The starting design was a 75-residue minibinder that sat with its first two helices against its target, the antitoxin component of a toxin-antitoxin system from unclassified Halobacteriales. Every structure and effect on binding here came from computation, not experiment.

The target sequence: MDEEPAAEVETARTALADARLLLDHGGSTEGVVNRLYYACFHAARAALYSRGEQPRSHGGVRTQFGQVVVLAGDAPREHGKLLRDLSDYRSVAEYASRTPAVDTRPLLADAEQFVDHAVSLVE

The starting binder: EEEEESEDEKEEEMEIMEKAYKEQRKKAKKIKKKGGLSSLSPAELEKLYDAYEYLEEDFGDEGKEKVKKIKEVLQ

Folding the sequences together gives this model.
């Protein structure tokens, strides 16, 4: 495994663990969503790096994951949707200063499946 | 502080869209030569429309215009 994808995988795993810690200890919905977003973002970027892609931005990761990974059949369409939804939830929390209307326990489970799957693609 | 949307991010998204458009246009040409959409299995057709939907969802009005042009190739 090349160092660049491996560093992204480690970052994704750390963010996921932080999201779980926040959720289990009464952390805010905004905090949990933020960590889940970055967990999935870094896992997606790891998969893209392993395929020789070098996205430069948040939008680049999201759009390229859909175009290169999901449409190739290497990840389910639900994972492309999750990455978009998490990006939207993050924007609501940061730009609108509002709590996203989402149940974080199921979202954590979905993000765990996303990260596990995306990491499996790095090999 | 929120990271502002940059000209680099918009440029990157445009590059990704143009690459996806070219790939789908080439695929549409091959489908046309095979006899059009009826040459596709149900699973292949579903994947094709998924790709069109992604272009429309990810790239707004410009993505929708690209999908229109691809569909014209199929006619």

The binder's first helix ran from the target's Pro55 to Ser57 loop across its Gly59, Gly60, Thr63 and Gln67. The second helix covered the target's Gly66 and Leu71 and offered acidic side chains to its Arg62, Arg77 and Arg84. Each trial mutated the best binder so far, which I'll call the parent sequence.

The first trial put asparagine in place of both Ile16, which lay against target Gly60 and Thr63, and Asp58, which touched Thr63 and formed a salt bridge with target Arg62. The prediction classed this mutant as affinity-reducing, and it was dropped. No reliable pose emerged, so there were no contacts to explain the loss.

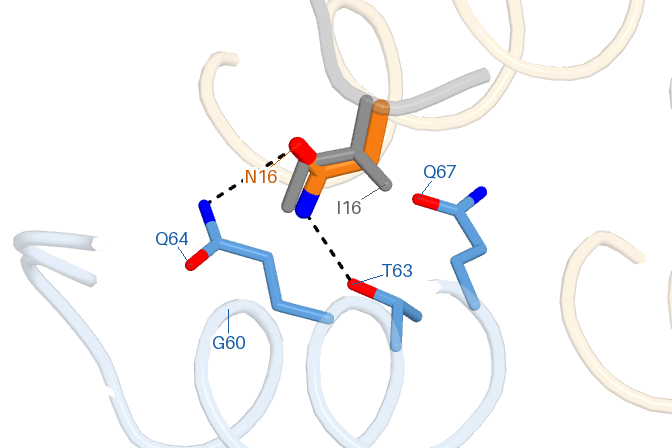
Asparagine in place of Ile16, old side chain gray and new one orange, with target Gly60, Thr63, Gln64 and Gln67 in blue. These views use one predicted model apiece and draw its polar contacts as dashes; the description keeps to bonds found in a majority of the models.

Next came methionine in place of Glu13, asparagine in place of Ile16 again, and aspartate in place of Tyr49. Glu13 had touched target Gly59 and paired with Arg62, while Tyr49 had no lasting contact. Computed against the parent sequence, the outcome was positive for binding, and all three mutations were kept. Met13 lay across target Gly59 and Thr63, Asn16 hydrogen-bonded to that threonine, and Asp49 stayed free. Glycine leaves backbone exposed, which a flexible, nonpolar methionine may have covered well, though no mutation was tested alone.

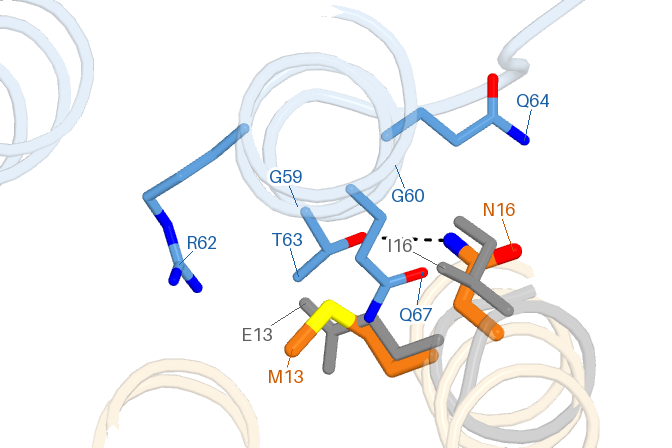
Methionine in place of Glu13 and asparagine in place of Ile16, near target Gly59, Gly60, Arg62 and Thr63.

The third trial put valine in place of Ala51, which touched target Leu71, and asparagine in place of Asp58, the partner of target Arg62. This pair improved predicted affinity and was carried forward. Val51 still met Leu71, perhaps covering it more fully, and Asn58 kept target Thr63 without the salt bridge. Binder Lys19 reached target Gln67, while binder Tyr54 left target Val70 to touch Thr63 and hydrogen-bond to its backbone. Both asparagines from the first trial were now in the parent sequence, so their effect apparently depended on the surrounding residues.

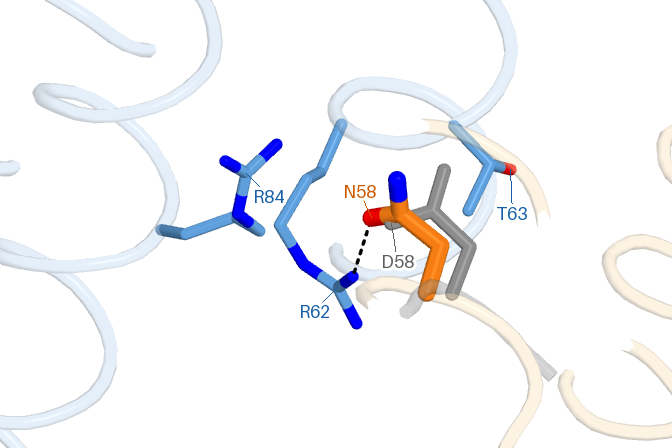
Asparagine in place of Asp58, with target Arg62, Thr63 and Arg84.

Then came proline in place of Glu2, a loop residue with no steady partner, and tyrosine in place of Glu57, which rested on target Arg84. Carrying these, the modelled complex appeared less stable, so the parent sequence stood. Tyr57 kept Arg84 and added a hydrogen bond to target Asp88, so the contacts did not explain the decline.

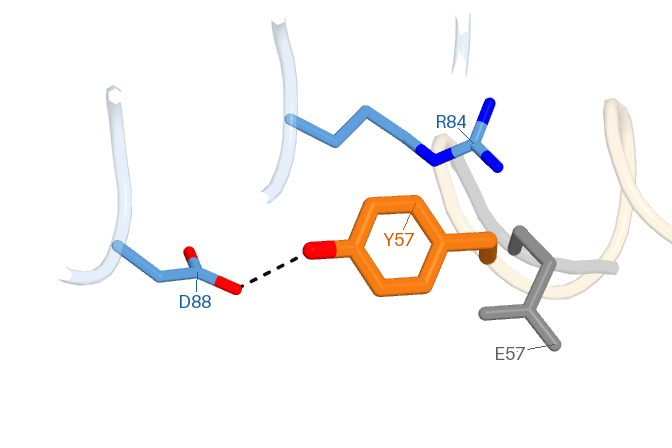
Tyrosine in place of Glu57, beside target Arg84 and Asp88.

The fifth trial put tyrosine in place of Lys19, which touched target Gln67, and leucine in place of Tyr54, which spanned target Thr63, Gly66, Gln67 and Leu71. The variant was predicted to bind far worse and was discarded. It could not be placed with confidence. Leucine may have been a poor substitute for a flat ring over that glycine, but Tyr19 could also have been responsible.

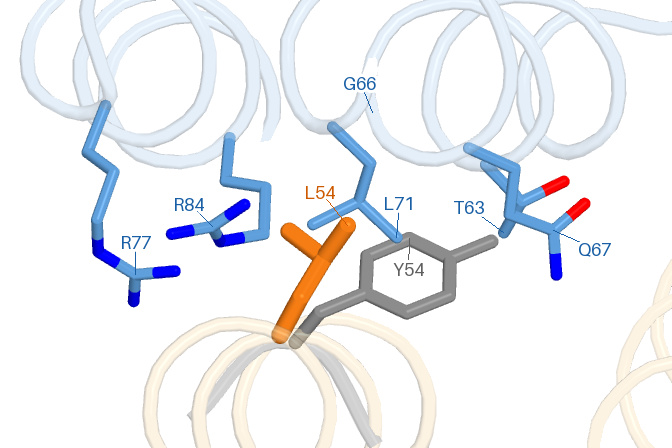
Leucine in place of Tyr54, with target Thr63, Gly66, Gln67 and Leu71.

The sixth put asparagine in place of Glu9 and leucine in place of Lys19, the neighbor of target Gln67. Glu9 had lain against target Ser57 and Gly59, hydrogen-bonding to the glycine's backbone. This mutant was computed to be strongly affinity-reducing and was set aside. Its pose was uncertain, and the cost could have come from either position.

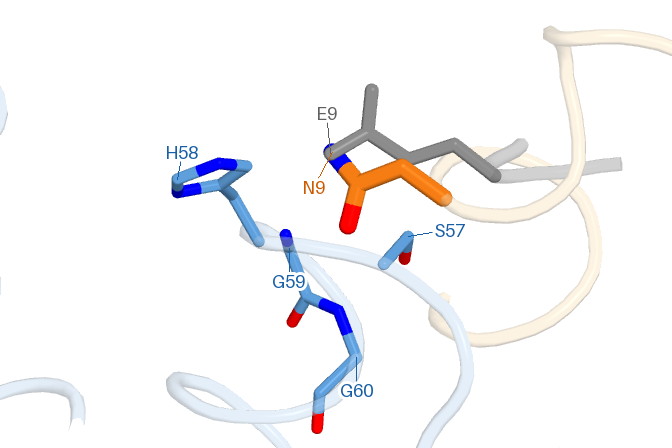
Asparagine in place of Glu9, overlaid on the earlier design's pose, near target Ser57, His58, Gly59 and Gly60.

Next were histidine in place of Glu12 and threonine in place of Ala20, which touched target Gln67. Glu12 had nestled against target Pro55, Arg56 and Gly60, with hydrogen bonds to the backbone of Arg56 and Ser57 and to the serine's side chain. The computed outcome was sharply negative for binding, and the parent sequence stayed. No dependable pose was found. Histidine probably could not reproduce a carboxylate's network of hydrogen bonds, although threonine's added bulk may also have mattered.

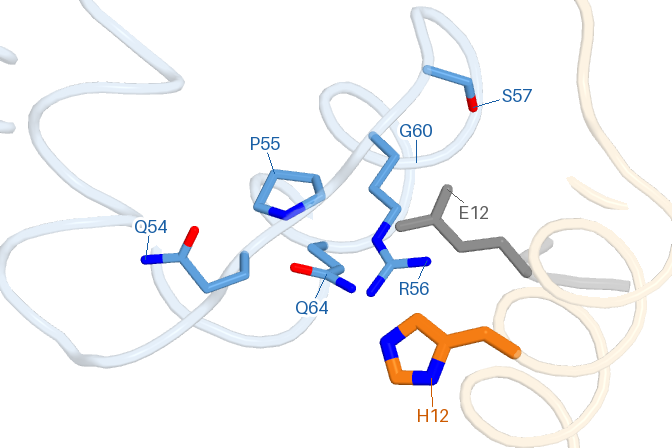
Histidine in place of Glu12, with target Pro55, Arg56, Ser57 and Gly60.

The eighth trial put glutamine in place of Glu11, which grazed target Arg56, and threonine in place of Met13, which covered target Gly59 and Thr63. These mutations weakened predicted affinity and were not kept. Both new residues retained the old partners, but binder Lys19 and Ala20 lost target Gln67. The short, branched threonine may have changed how the helix settled.

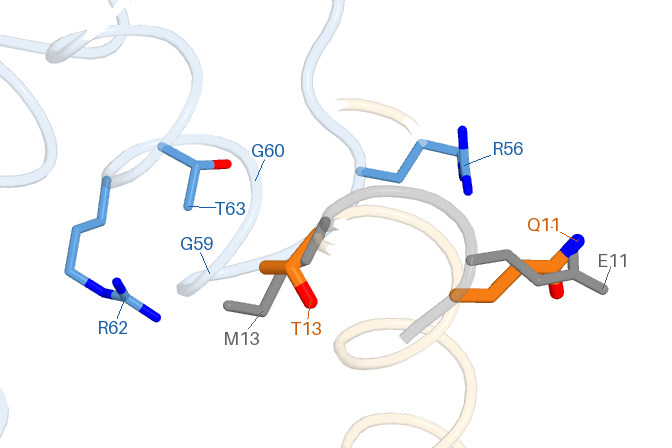
Threonine in place of Met13 and glutamine in place of Glu11, near target Arg56, Gly59 and Thr63.

Then came glycine in place of Glu57, which leaned on target Arg84, and alanine in place of Glu62, a third-helix residue with no regular target contact. With these, the modelled complex appeared more stable, and the variant became the parent sequence. Gly57 only brushed Arg84, but binder Asn58 now touched that arginine, and binder Glu53 moved its salt bridge there from target Arg77, which paired with binder Asp49 instead. Removing a side chain may have made room for this rearrangement, though Ala62 could have contributed.

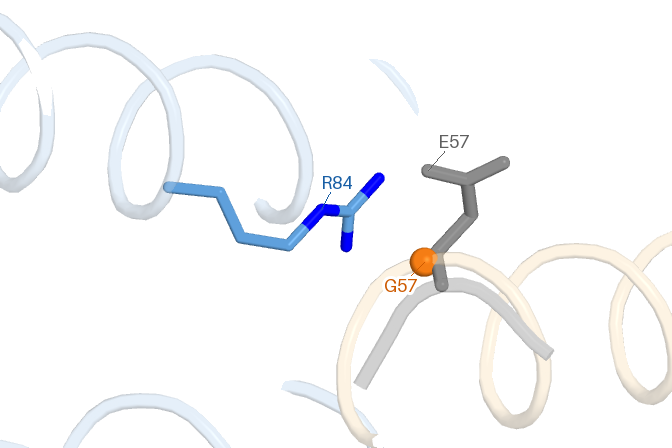
Glycine in place of Glu57, beside target Arg84.

The tenth trial put glutamate in place of Asp8, which paired with target Arg56, and serine in place of Glu9, which met target Ser57 and Gly59. The variant was predicted to bind about as well, and the parent sequence was retained. Glu8 kept the salt bridge and lay against the arginine, while Ser9 lost the packing but still hydrogen-bonded to the Gly59 backbone. Preserving those polar links may have been enough.

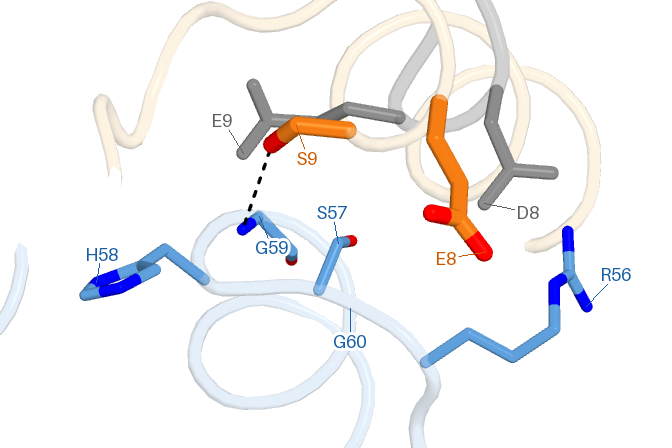
Serine in place of Glu9 and glutamate in place of Asp8, with target Arg56, Ser57 and Gly59.

The next put aspartate in place of Glu4, a loop residue without a steady contact, and leucine in place of Asp50, which formed a salt bridge with target Arg77. The prediction was affinity-neutral, and neither mutation was adopted. Leu50 rested against Arg77, binder Glu53 paired with that arginine, and binder Asn58 hydrogen-bonded to target Arg62, plausibly offsetting the lost bridge.

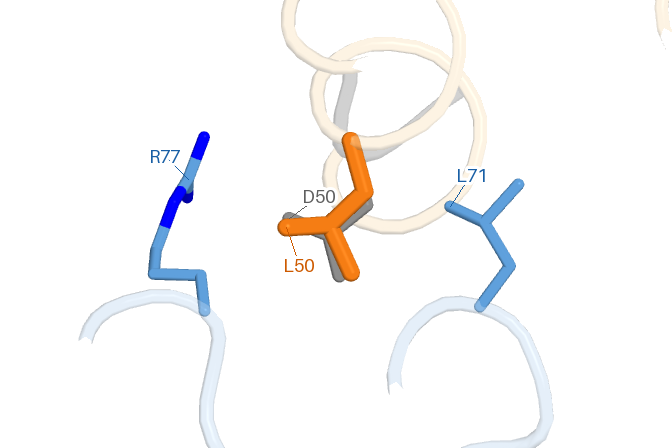
Leucine in place of Asp50, near target Leu71 and Arg77.

The twelfth trial put tyrosine in place of Lys19 and tryptophan in place of Gly57, which by then only skimmed target Gln67 and Arg84, respectively. Computed against the parent sequence, the result was strongly negative for binding, and the pair was rejected. Tyr19 settled on Gln67, and Trp57 on target Lys81 and Arg84. However, binder Glu53 and Asn58 lost Arg84, and Glu53 returned to target Arg77 as binder Asp49 let go. Bulk at position 57 may have undone the earlier rearrangement, though Tyr19 remained a suspect too.

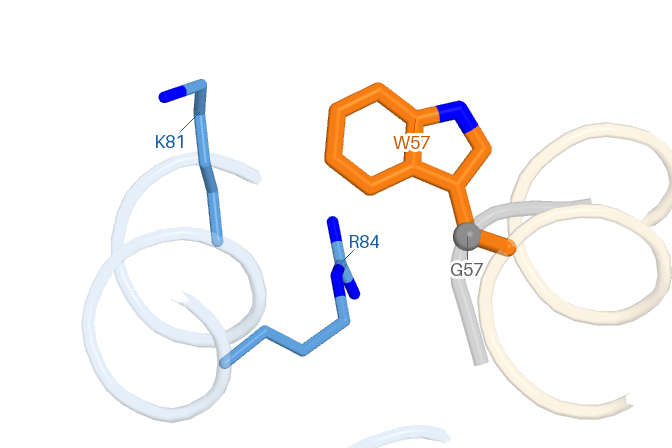
Tryptophan in place of Gly57, with target Lys81 and Arg84.

Then came asparagine in place of Glu15, lysine in place of Asn16, and phenylalanine in place of Tyr54. Glu15 had paired with target Arg56, and the other two had hydrogen-bonded to target Thr63. Together they greatly weakened expected affinity, and none was kept. Those polar links vanished, Lys16 lay on target Gln64 and Gln67, and Phe54 preserved the ring's packing. The pose shifted, with binder Glu5 taking target Gly59 from binder Glu9, and binder Glu12 losing target Pro55. That suggested trouble along the first helix.

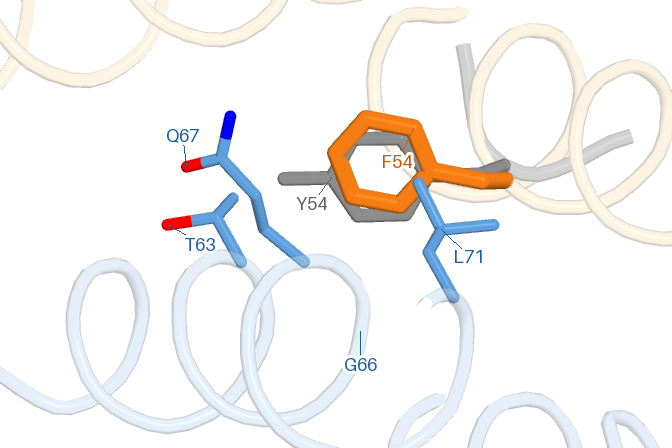
Phenylalanine in place of Tyr54, with target Thr63, Gly66, Gln67 and Leu71.

The fourteenth trial again put phenylalanine in place of Tyr54, now with leucine in place of Phe59; both old rings had touched target Thr63. Carrying these, the modelled complex appeared more stable, and both entered the parent sequence. Phe54 covered target Gly66, Gln67 and Leu71, Leu59 made no lasting contact, and binder Met17 reached Thr63. Binder Asp49 and Asn58 lost target Arg77 and Arg84, respectively. The tyrosine hydroxyl seemed dispensable, and repacking around Thr63 may have supplied the gain.

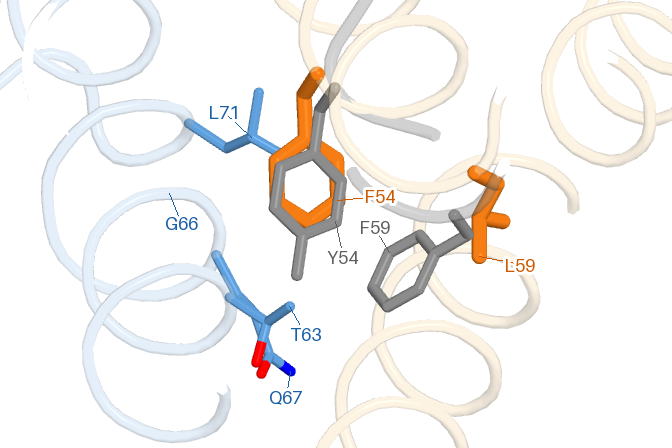
Phenylalanine in place of Tyr54 and leucine in place of Phe59, with target Thr63, Gly66, Gln67 and Leu71.

Next were glutamate in place of Leu37, in a loop, and arginine in place of Leu45, in the second helix. Neither leucine had steadily touched the target. The variant was predicted to bind far worse and was dropped. There was no trustworthy pose to explain this, but charging two nonpolar positions may have disturbed the binder's own fold.

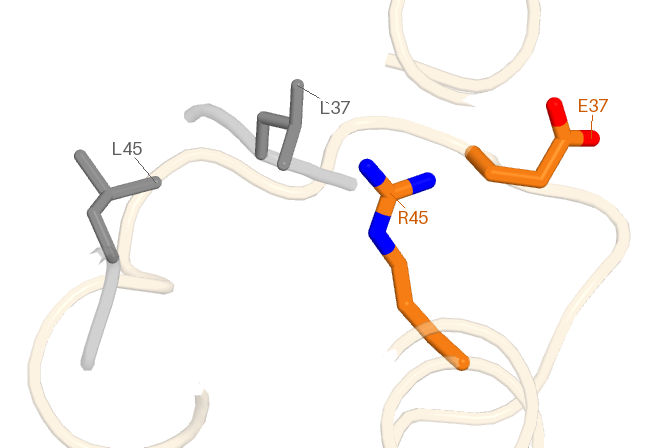
Glutamate in place of Leu37 and arginine in place of Leu45, overlaid on the earlier design's pose, with no target residue near enough to draw.

The sixteenth trial put threonine in place of Asn16, which hydrogen-bonded to target Thr63, and aspartate in place of Asn58, which rested on the same residue. The prediction classed this mutant as strongly affinity-reducing, leaving the parent sequence unchanged. Thr16 touched target Thr63, Gln64 and Gln67 without the hydrogen bond, and Asp58 only grazed target Arg62 and Arg84. Binder Glu12 gained a hydrogen bond to Gln64, and binder Glu53 replaced Glu46 at target Arg77. A looser hold on Thr63 was a plausible cause.

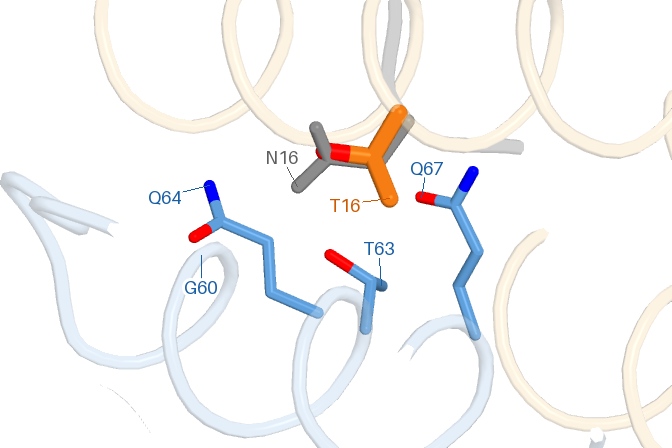
Threonine in place of Asn16, near target Gly60, Thr63, Gln64 and Gln67.

The best design therefore came from the fourteenth trial. It carried Met13, Asn16, Asp49, Val51, Phe54, Gly57, Asn58, Leu59 and Ala62, had a confidently modelled interface, and was predicted to bind far better than the start.

Its sequence: EEEEESEDEKEEMMENMEKAYKEQRKKAKKIKKKGGLSSLSPAELEKLDDVYEFLEGNLGDAGKEKVKKIKEVLQ

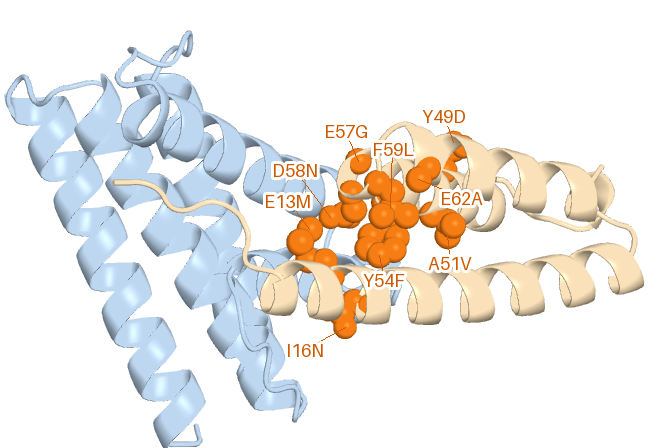
The whole final complex, target pale blue and binder pale orange, with side chains that differ from the start as orange spheres.

So what did this target want? With the caution that mutations always came in groups, the predictions favored a first helix with Glu12 gripping the target's Pro55 to Ser57 loop, and glutamate or serine at position 9 hydrogen-bonding to target Gly59. Around target Thr63, they favored nonpolar Met13 and Met17, a hydrogen bond from Asn16, and neutral Asn58. On the second helix, they favored an aromatic ring at 54 over target Gly66, Gln67 and Leu71, glycine at 57, and acids at 46, 50 and 53 facing target Arg77 and Arg84, although leucine was tolerated at 50. They argued against large rings at binder position 57, tyrosine or leucine in place of Lys19, lysine or threonine in place of Asn16, and charges in place of Leu37 and Leu45.